The target was the bacterial addiction module toxin RelE.

Target sequence: MFDLKNTKYHVQYTSRFKKEYKKVIKQGKNKEKFLEVLNKIANGEELETKYRNHKLINNNIFKDCYECHISPDWLLVYIVQDEKLVLVLFATGSHSDLFNM

Starting nanobody, numbered sequentially: ELQLVESGGGLVQAGGSLTVSCAASGRTSGILLMGWSRQAPGKERELVAGILLGDYIRYADTVKGRFTISRDNAKNTLYLQMNSLKPEDTAMYYCAAGTTVGYSTTFDYWGQGTQVTVSG

Folding the sequences together gives this model.
């Protein structure tokens, strides 16, 4: 799905993410905005404040899960496996779609 | 309102196994995190196992390899299978669920707990 070259993290994705990404793109969301953010995360760059990047939950067993905003109502949930140098795209979509709210 | 009810606790000998269950009822939409915490007398509550967004499972190091978390979506039930139990696993086991409020995801809902006592 994504063919990024020479990035710090090897990018993988879940089947959940694959389905959700296709839905978001079909709804007219801008692929280039997503690729910009993905490239930064995959290279270990800090995201600018506008992306509101943060740990999804802060506890002793979920330390590697993050959420950021590709745009105001377009979220990306991702996992950084720093020891393996793997970035896993876990889920994406609107706040309502992801959290069924 | 979301309600969580644990069951299946009891007395078991060291080396034995036990499965505890958590039935969820009421409003179950919007739950992104489910898990099990435990609290032994005189200790802080600790998260031992969790499922994030239905698919991402993690365990505390103290139970990894011995405990298995799972869920049955059709029954809205969360399970914790505990094998090779030790006396130090003795605790009140709480089911917990979390939703997102603003930018933060926390455990917002808790059951009343089910006691697991490991003797020997």
């Amino acid at each position: 799905m994504f063919d990024l070259k020479n990035t710090k993290y090897h990018v993988q994705y879940t089947s959940r993410f694959k389905k959700e990404y296709k839905k978001v793109i079909k709804q007219g969301k801008n692929k280039e905005k997503f690729l910009e953010v993905l490239n930064k995360i995959a290279n270990g760059e800090e995201l600018e404040t506008k992306y509101r990047n943060h740990k999804l939950i802060n506890n002793n067993i979920f330390k590697d899960c993050y959420e950021c905003h590709i745009s105001p109502d377009w979220l990306l949930v991702y996992i950084v496996q720093d020891e393996k140098l793997v970035l896993v795209l876990f889920a994406t979509g609107s706040h309502s779609d992801l959290f069924n709210m | 309102e979301l309600q969580l009810v644990e069951s299946g606790g009891g007395l078991v000998q060291a080396g034995g196994s036990l499965t505890v269950s958590c039935a969820a009822s009421g409003r179950t939409s919007g739950i992104l995190l489910m898990g099990w915490s435990r609290q032994a007398p005189g200790k802080e509550r600790e998260l031992v196992a969790g499922i994030l967004l239905g698919d991402y499972i993690r365990y505390a190091d103290t139970v990894k390899g011995r405990f298995t978390i799972s869920r049955d979506n059709a029954k809205n039930t969360l399970y914790l299978q505990m094998n090779s139990l030790k006396p130090e696993d003795t605790a009140m086991y709480y089911c917990a669920a979390g939703t997102t409020v603003g930018y933060s995801t926390t455990f917002d809902y808790w059951g009343q707990g089910t006691q697991v006592t490991v003797s020997g």

All structures and outcomes here came from computational prediction, and none was measured in a lab.

## Design 1: R58→F

Replacing R58 in CDR2 with phenylalanine gave a large predicted loss. The arginine had rested against target I61 and F62 and formed a salt bridge with D64. The variant could not be placed reliably, so the cause was unclear, though a rigid ring may have fitted poorly.

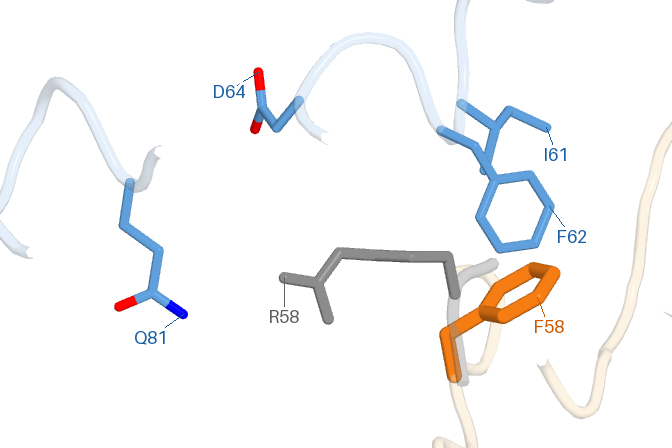
R58→F, with the old side chain gray, the new one orange, and target I61, F62, D64 and Q81 blue. These views use one predicted model apiece and draw its polar contacts as dashes; the text counts only contacts that most of the models share.

## Design 2: L33→E

With L33→E in CDR1, predicted affinity was far lower. The leucine had lain against target I57 and F62, and no dependable complex emerged without it. Burying a carboxylate on that hydrophobic patch was probably costly.

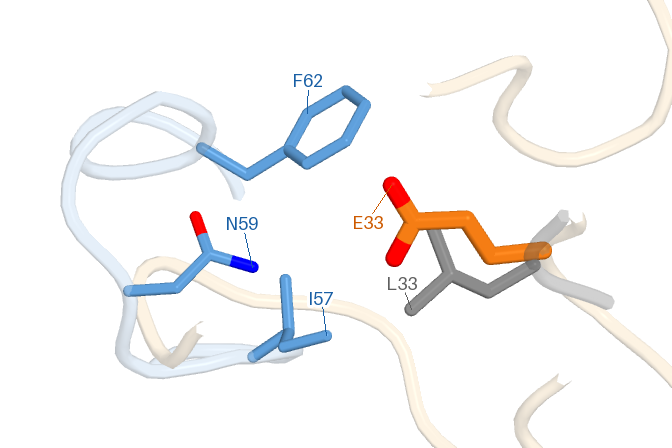
L33→E overlaid on the earlier pose, beside target I57, N59 and F62.

## Design 3: S29→R

The CDR1 replacement S29→R left predicted binding essentially unchanged. Serine had made no consistent contact and arginine only grazed target N100, suggesting a peripheral position. The starting sequence remained the template.

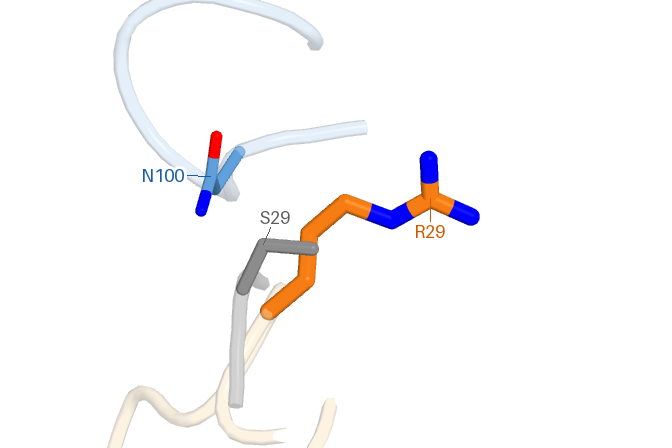
S29→R near target N100.

## Design 4: D55→T and R58→G

Together, D55→T and R58→G in CDR2 produced a predicted gain and entered the template. Where aspartate had only brushed target R16 and F90, threonine hydrogen-bonded to R16. Glycine gave up the salt bridge to target D64 and most contact with I61 and F62. Binder Y56 also lost its hydrogen bond to target D64, while binder L32 reached target L56. The salt bridge was evidently dispensable here, but neither replacement could be credited alone.

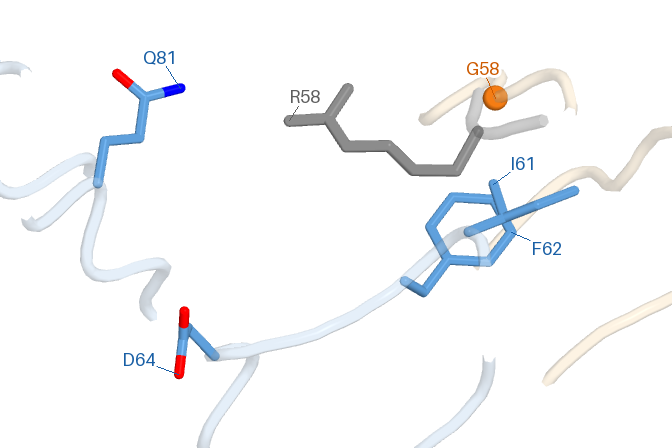
R58→G beside target I61, F62, D64 and Q81.

## Design 5: L32→I and Y56→L

Pairing L32→I in CDR1 with Y56→L in CDR2 was predicted to diminish binding sharply. L32 had touched target L56, and Y56 had covered target F62, I79 and F90. Losing that broad aromatic surface was a plausible cause, but there was no trustworthy pose to check.

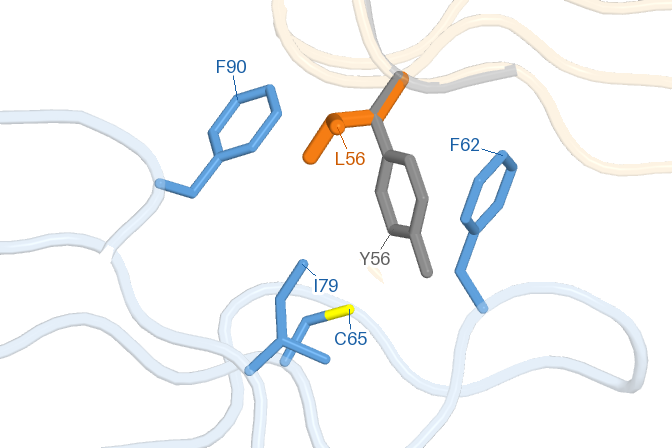
Y56→L overlaid on the earlier pose, among target F62, C65, I79 and F90.

## Design 6: Y56→V

On its own, Y56→V lowered predicted affinity. Valine kept contact with target F62 but not I79 or F90, apparently being too short to span the patch. Binder G30, L32 and L53 also lost interactions with target F99, L56 and R16, respectively.

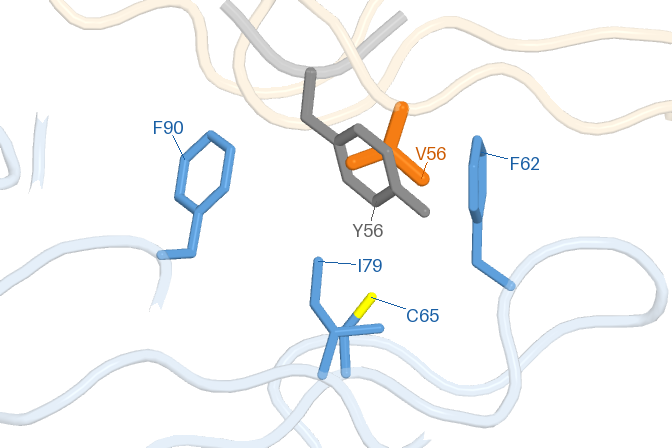
Y56→V among target F62, C65, I79 and F90.

## Design 7: L53→I and T55→H

The CDR2 pair L53→I and T55→H brought a predicted loss. Isoleucine preserved the backbone hydrogen bond to target R16 and the packing against V77 and F90, but no longer reached F99. Histidine traded threonine's hydrogen bond to target R16 for contact with F90. Either change could have outweighed the new packing by binder L32 and T105.

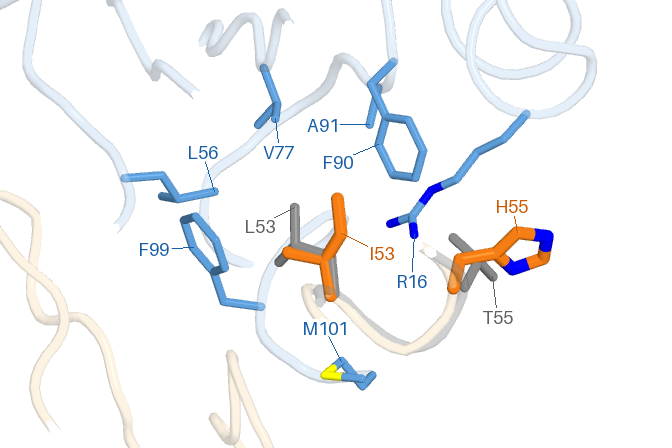
L53→I and T55→H with target R16, V77, F90 and F99.

## Design 8: T100→R

In CDR3, T100→R was predicted to boost binding, and it joined the template. Threonine had scarcely met target L56, whereas arginine formed a salt bridge with target E67 and leaned on F99. Its length and charge seemed well suited to an acid beside an aromatic ring. Among other shifts, binder L32 moved from target L56 to F99, and binder T105 gained a backbone hydrogen bond with target L56.

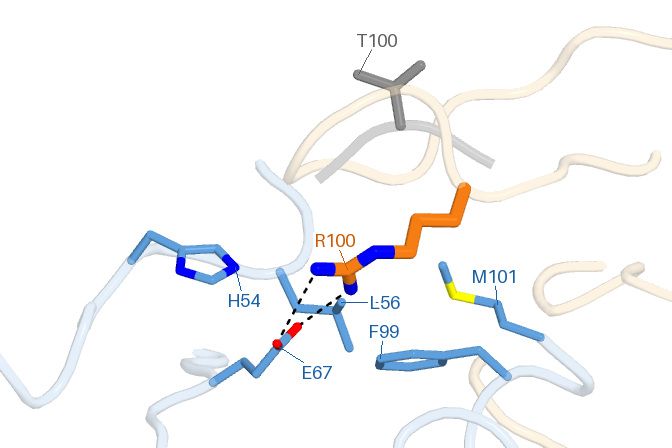
T100→R with target L56, E67 and F99.

## Design 9: G50→I and Y56→W

Predicted affinity fell steeply with G50→I and Y56→W in CDR2. Isoleucine pressed against target I61 and F62, which glycine had hardly touched, and tryptophan retained target F62, I79 and F90 but lost C65. Binder L33 came off target F62, and framework L47 lost its backbone hydrogen bond to target N60. The added bulk may have displaced these neighbours.

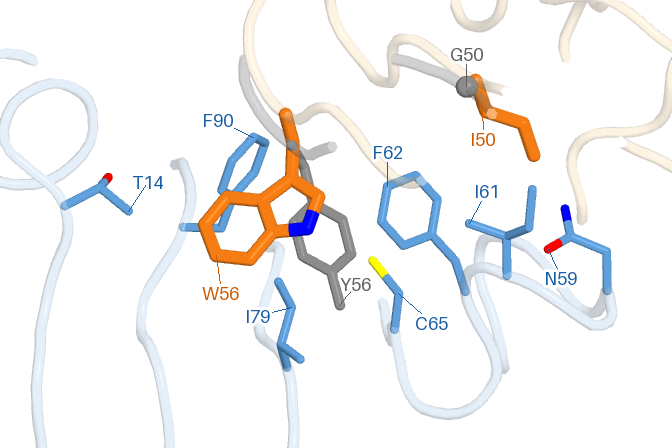
Y56→W and G50→I with target I61, F62, C65, I79 and F90.

## Design 10: L32→I and M34→L

Two conservative CDR1 replacements, L32→I and M34→L, yielded a predicted gain and were carried into the template. Position 32 still met target F99 and position 34 still had no steady partner, so their own contacts did not explain it. The loops may have settled differently: binder L52 regained target C65, and binder T105 added packing against target I57 and another hydrogen bond to the L56 backbone. This also made Y56→L the likelier culprit in design 5.

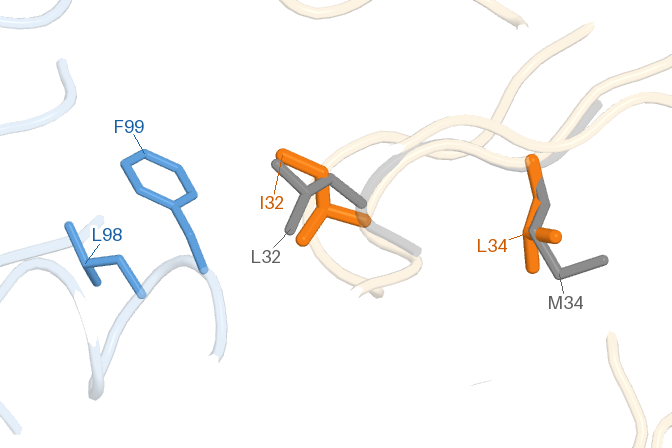
L32→I and M34→L with target L98 and F99.

## Design 11: L53→E and Y103→R

A large predicted loss followed L53→E in CDR2 and Y103→R in CDR3. Glutamate formed a salt bridge with target R16 but gave up V77 and F99. Arginine kept neither the tyrosine's hydrogen bond to target R52 nor its contact with H54. The nanobody shifted, losing packing at its I32, L33 and L52, and the new contacts apparently could not compensate.

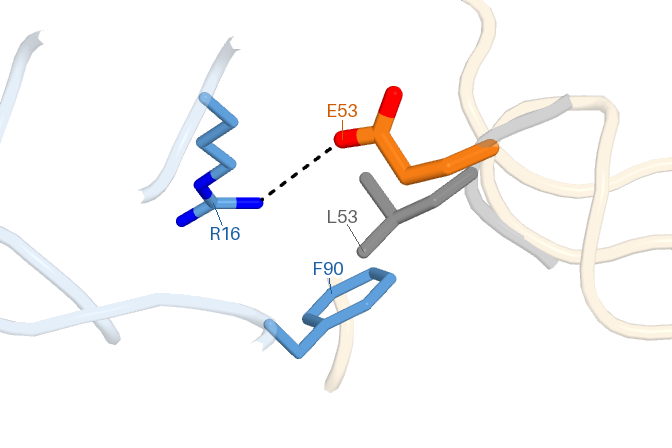
L53→E beside target R16 and F90, with the old binder superimposed on the new pose.

## Design 12: L53→V and G58→L

With L53→V and G58→L in CDR2, predicted affinity was much lower. L53 had spanned target V77, F90 and F99, while G58 had skimmed target I61 and F62. No reliable pose remained. Valine may have been too short, or leucine may have crowded position 58, as suspected for phenylalanine.

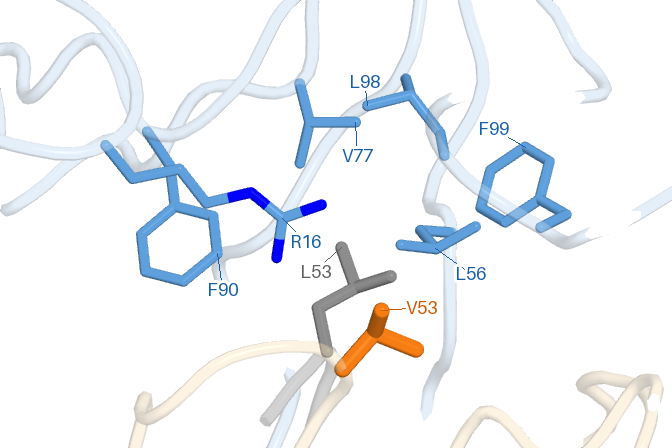
L53→V overlaid on the earlier pose, with target R16, V77, F90 and F99.

## Design 13: G50→E and Y59→R

The CDR2 replacements G50→E and Y59→R were predicted to diminish binding severely. Both original residues had lightly touched target I61, with G50 also near target F62. The variant's placement was uncertain, but charges beside this nonpolar surface were a likely liability.

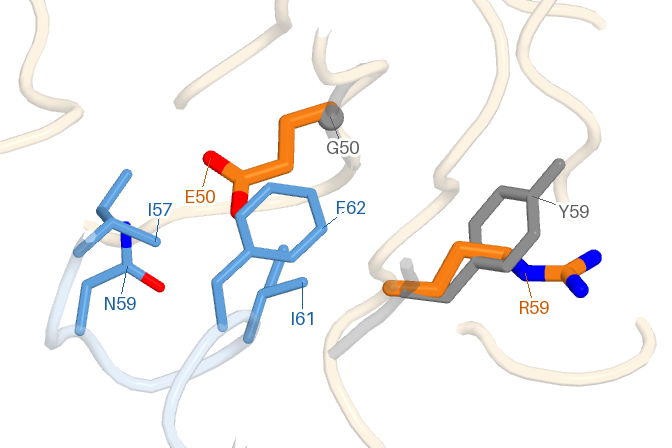
G50→E and Y59→R overlaid on the earlier pose, near target I57, N59, I61 and F62.

## Design 14: S104→D

For S104→D in CDR3, the result was a predicted loss. Serine had just reached target L56, and aspartate found no lasting partner. The damage looked indirect: binder R100 lost target E67 and F99, and binder Y56 lost a hydrogen bond to target D64 that the template had recovered.

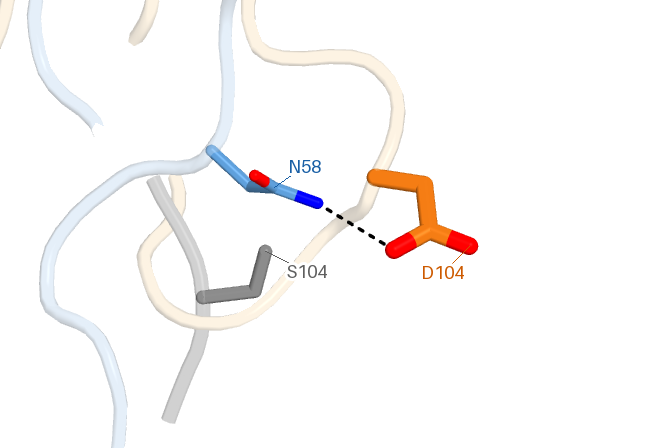
S104→D near target N58, with the old binder superimposed on the new pose.

## Design 15: L53→I and T105→D

Combining L53→I in CDR2 with T105→D in CDR3 lowered predicted affinity. This time isoleucine kept all of leucine's contacts. Aspartate lost both hydrogen bonds to target L56 and only brushed I57 and N58, making it the more likely cause.

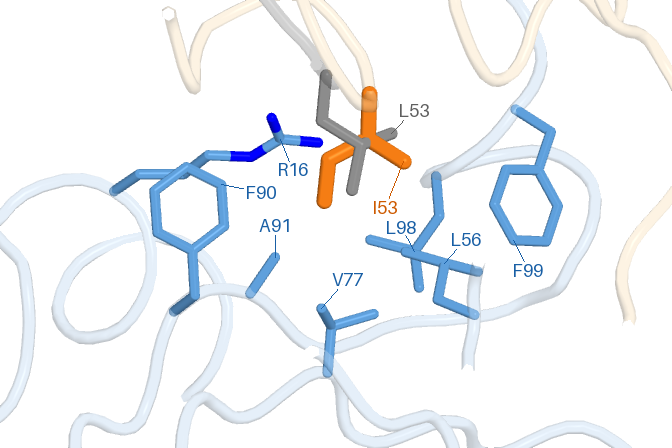
L53→I with target R16, V77, F90 and F99.

## Design 16: Y59→M and T105→D

When T105→D came with Y59→M in CDR2, the predicted loss was large. Methionine, like tyrosine, merely grazed target I61, but D105 held no steady contact, and binder R100 again lost target E67 and F99. As in design 14, an acid in this stretch seemed to unsettle CDR3.

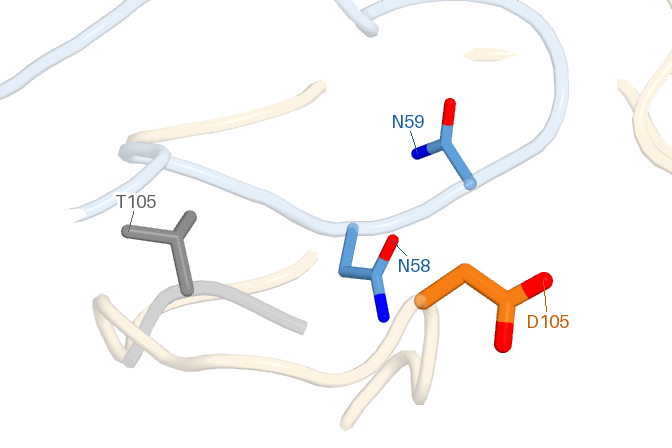
T105→D near target N58 and N59, with the old binder superimposed on the new pose.

## Design 17: L52→I and Y103→S

L52→I in CDR2 with Y103→S in CDR3 was predicted to diminish binding. Isoleucine held target L56 and F62 while exchanging C65 for I57. Serine made a backbone hydrogen bond to target H54 but lacked the tyrosine's packing there and its bond to R52. The missing ring may have mattered more, though neither replacement was tested alone.

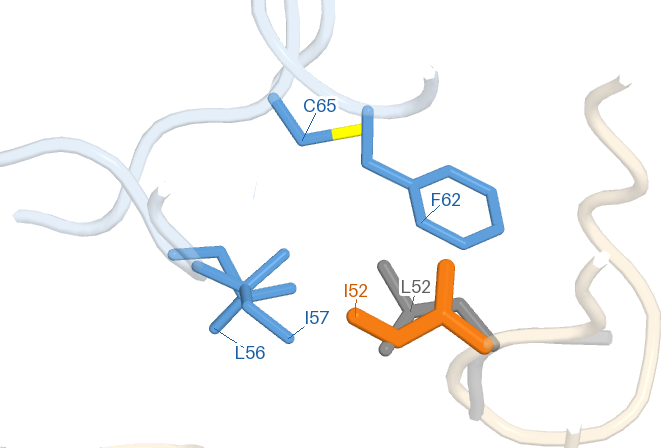
L52→I among target L56, I57, F62 and C65.

## What the predictions favored

Design 10 was the best overall, carrying L32→I, M34→L, D55→T, R58→G and T100→R, with predicted affinity far higher than at the start.

Final sequence: ELQLVESGGGLVQAGGSLTVSCAASGRTSGIILLGWSRQAPGKERELVAGILLGTYIGYADTVKGRFTISRDNAKNTLYLQMNSLKPEDTAMYYCAAGTRVGYSTTFDYWGQGTQVTVSG

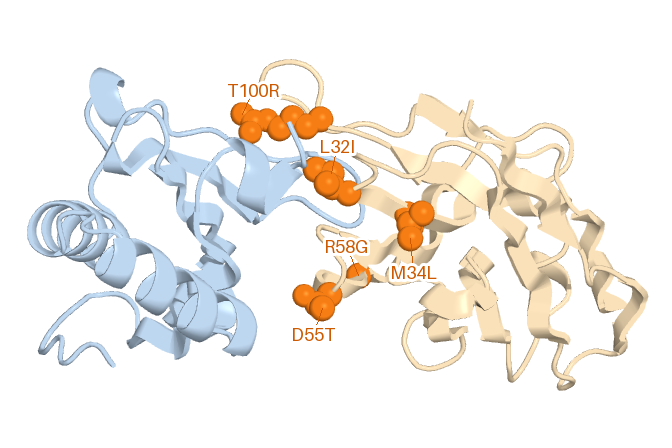
The final complex, with the target pale blue, the binder pale orange and side chains changed from the start as orange spheres.

Against RelE, the predictions favored a hydrophobic centre: leucines at binder 33 and 52 over target L56, I57 and F62, leucine at 53 across target V77, F90 and F99, and tyrosine at 56 spanning target F62, I79 and F90. Around it they favored an aliphatic residue at binder 32 against target F99, arginine at 100 for target E67, tyrosine at 103 for target R52 and H54, and threonine at 105 along the target L56 backbone.

They disfavored acids at binder 33, 50, 53, 104 and 105, smaller aliphatic residues at 56, and bulky hydrophobic ones at 50 or 58, where the best design had glycine. Several of these preferences rested on paired replacements; the clearest single-replacement evidence supported keeping L33 and Y56 and introducing R100.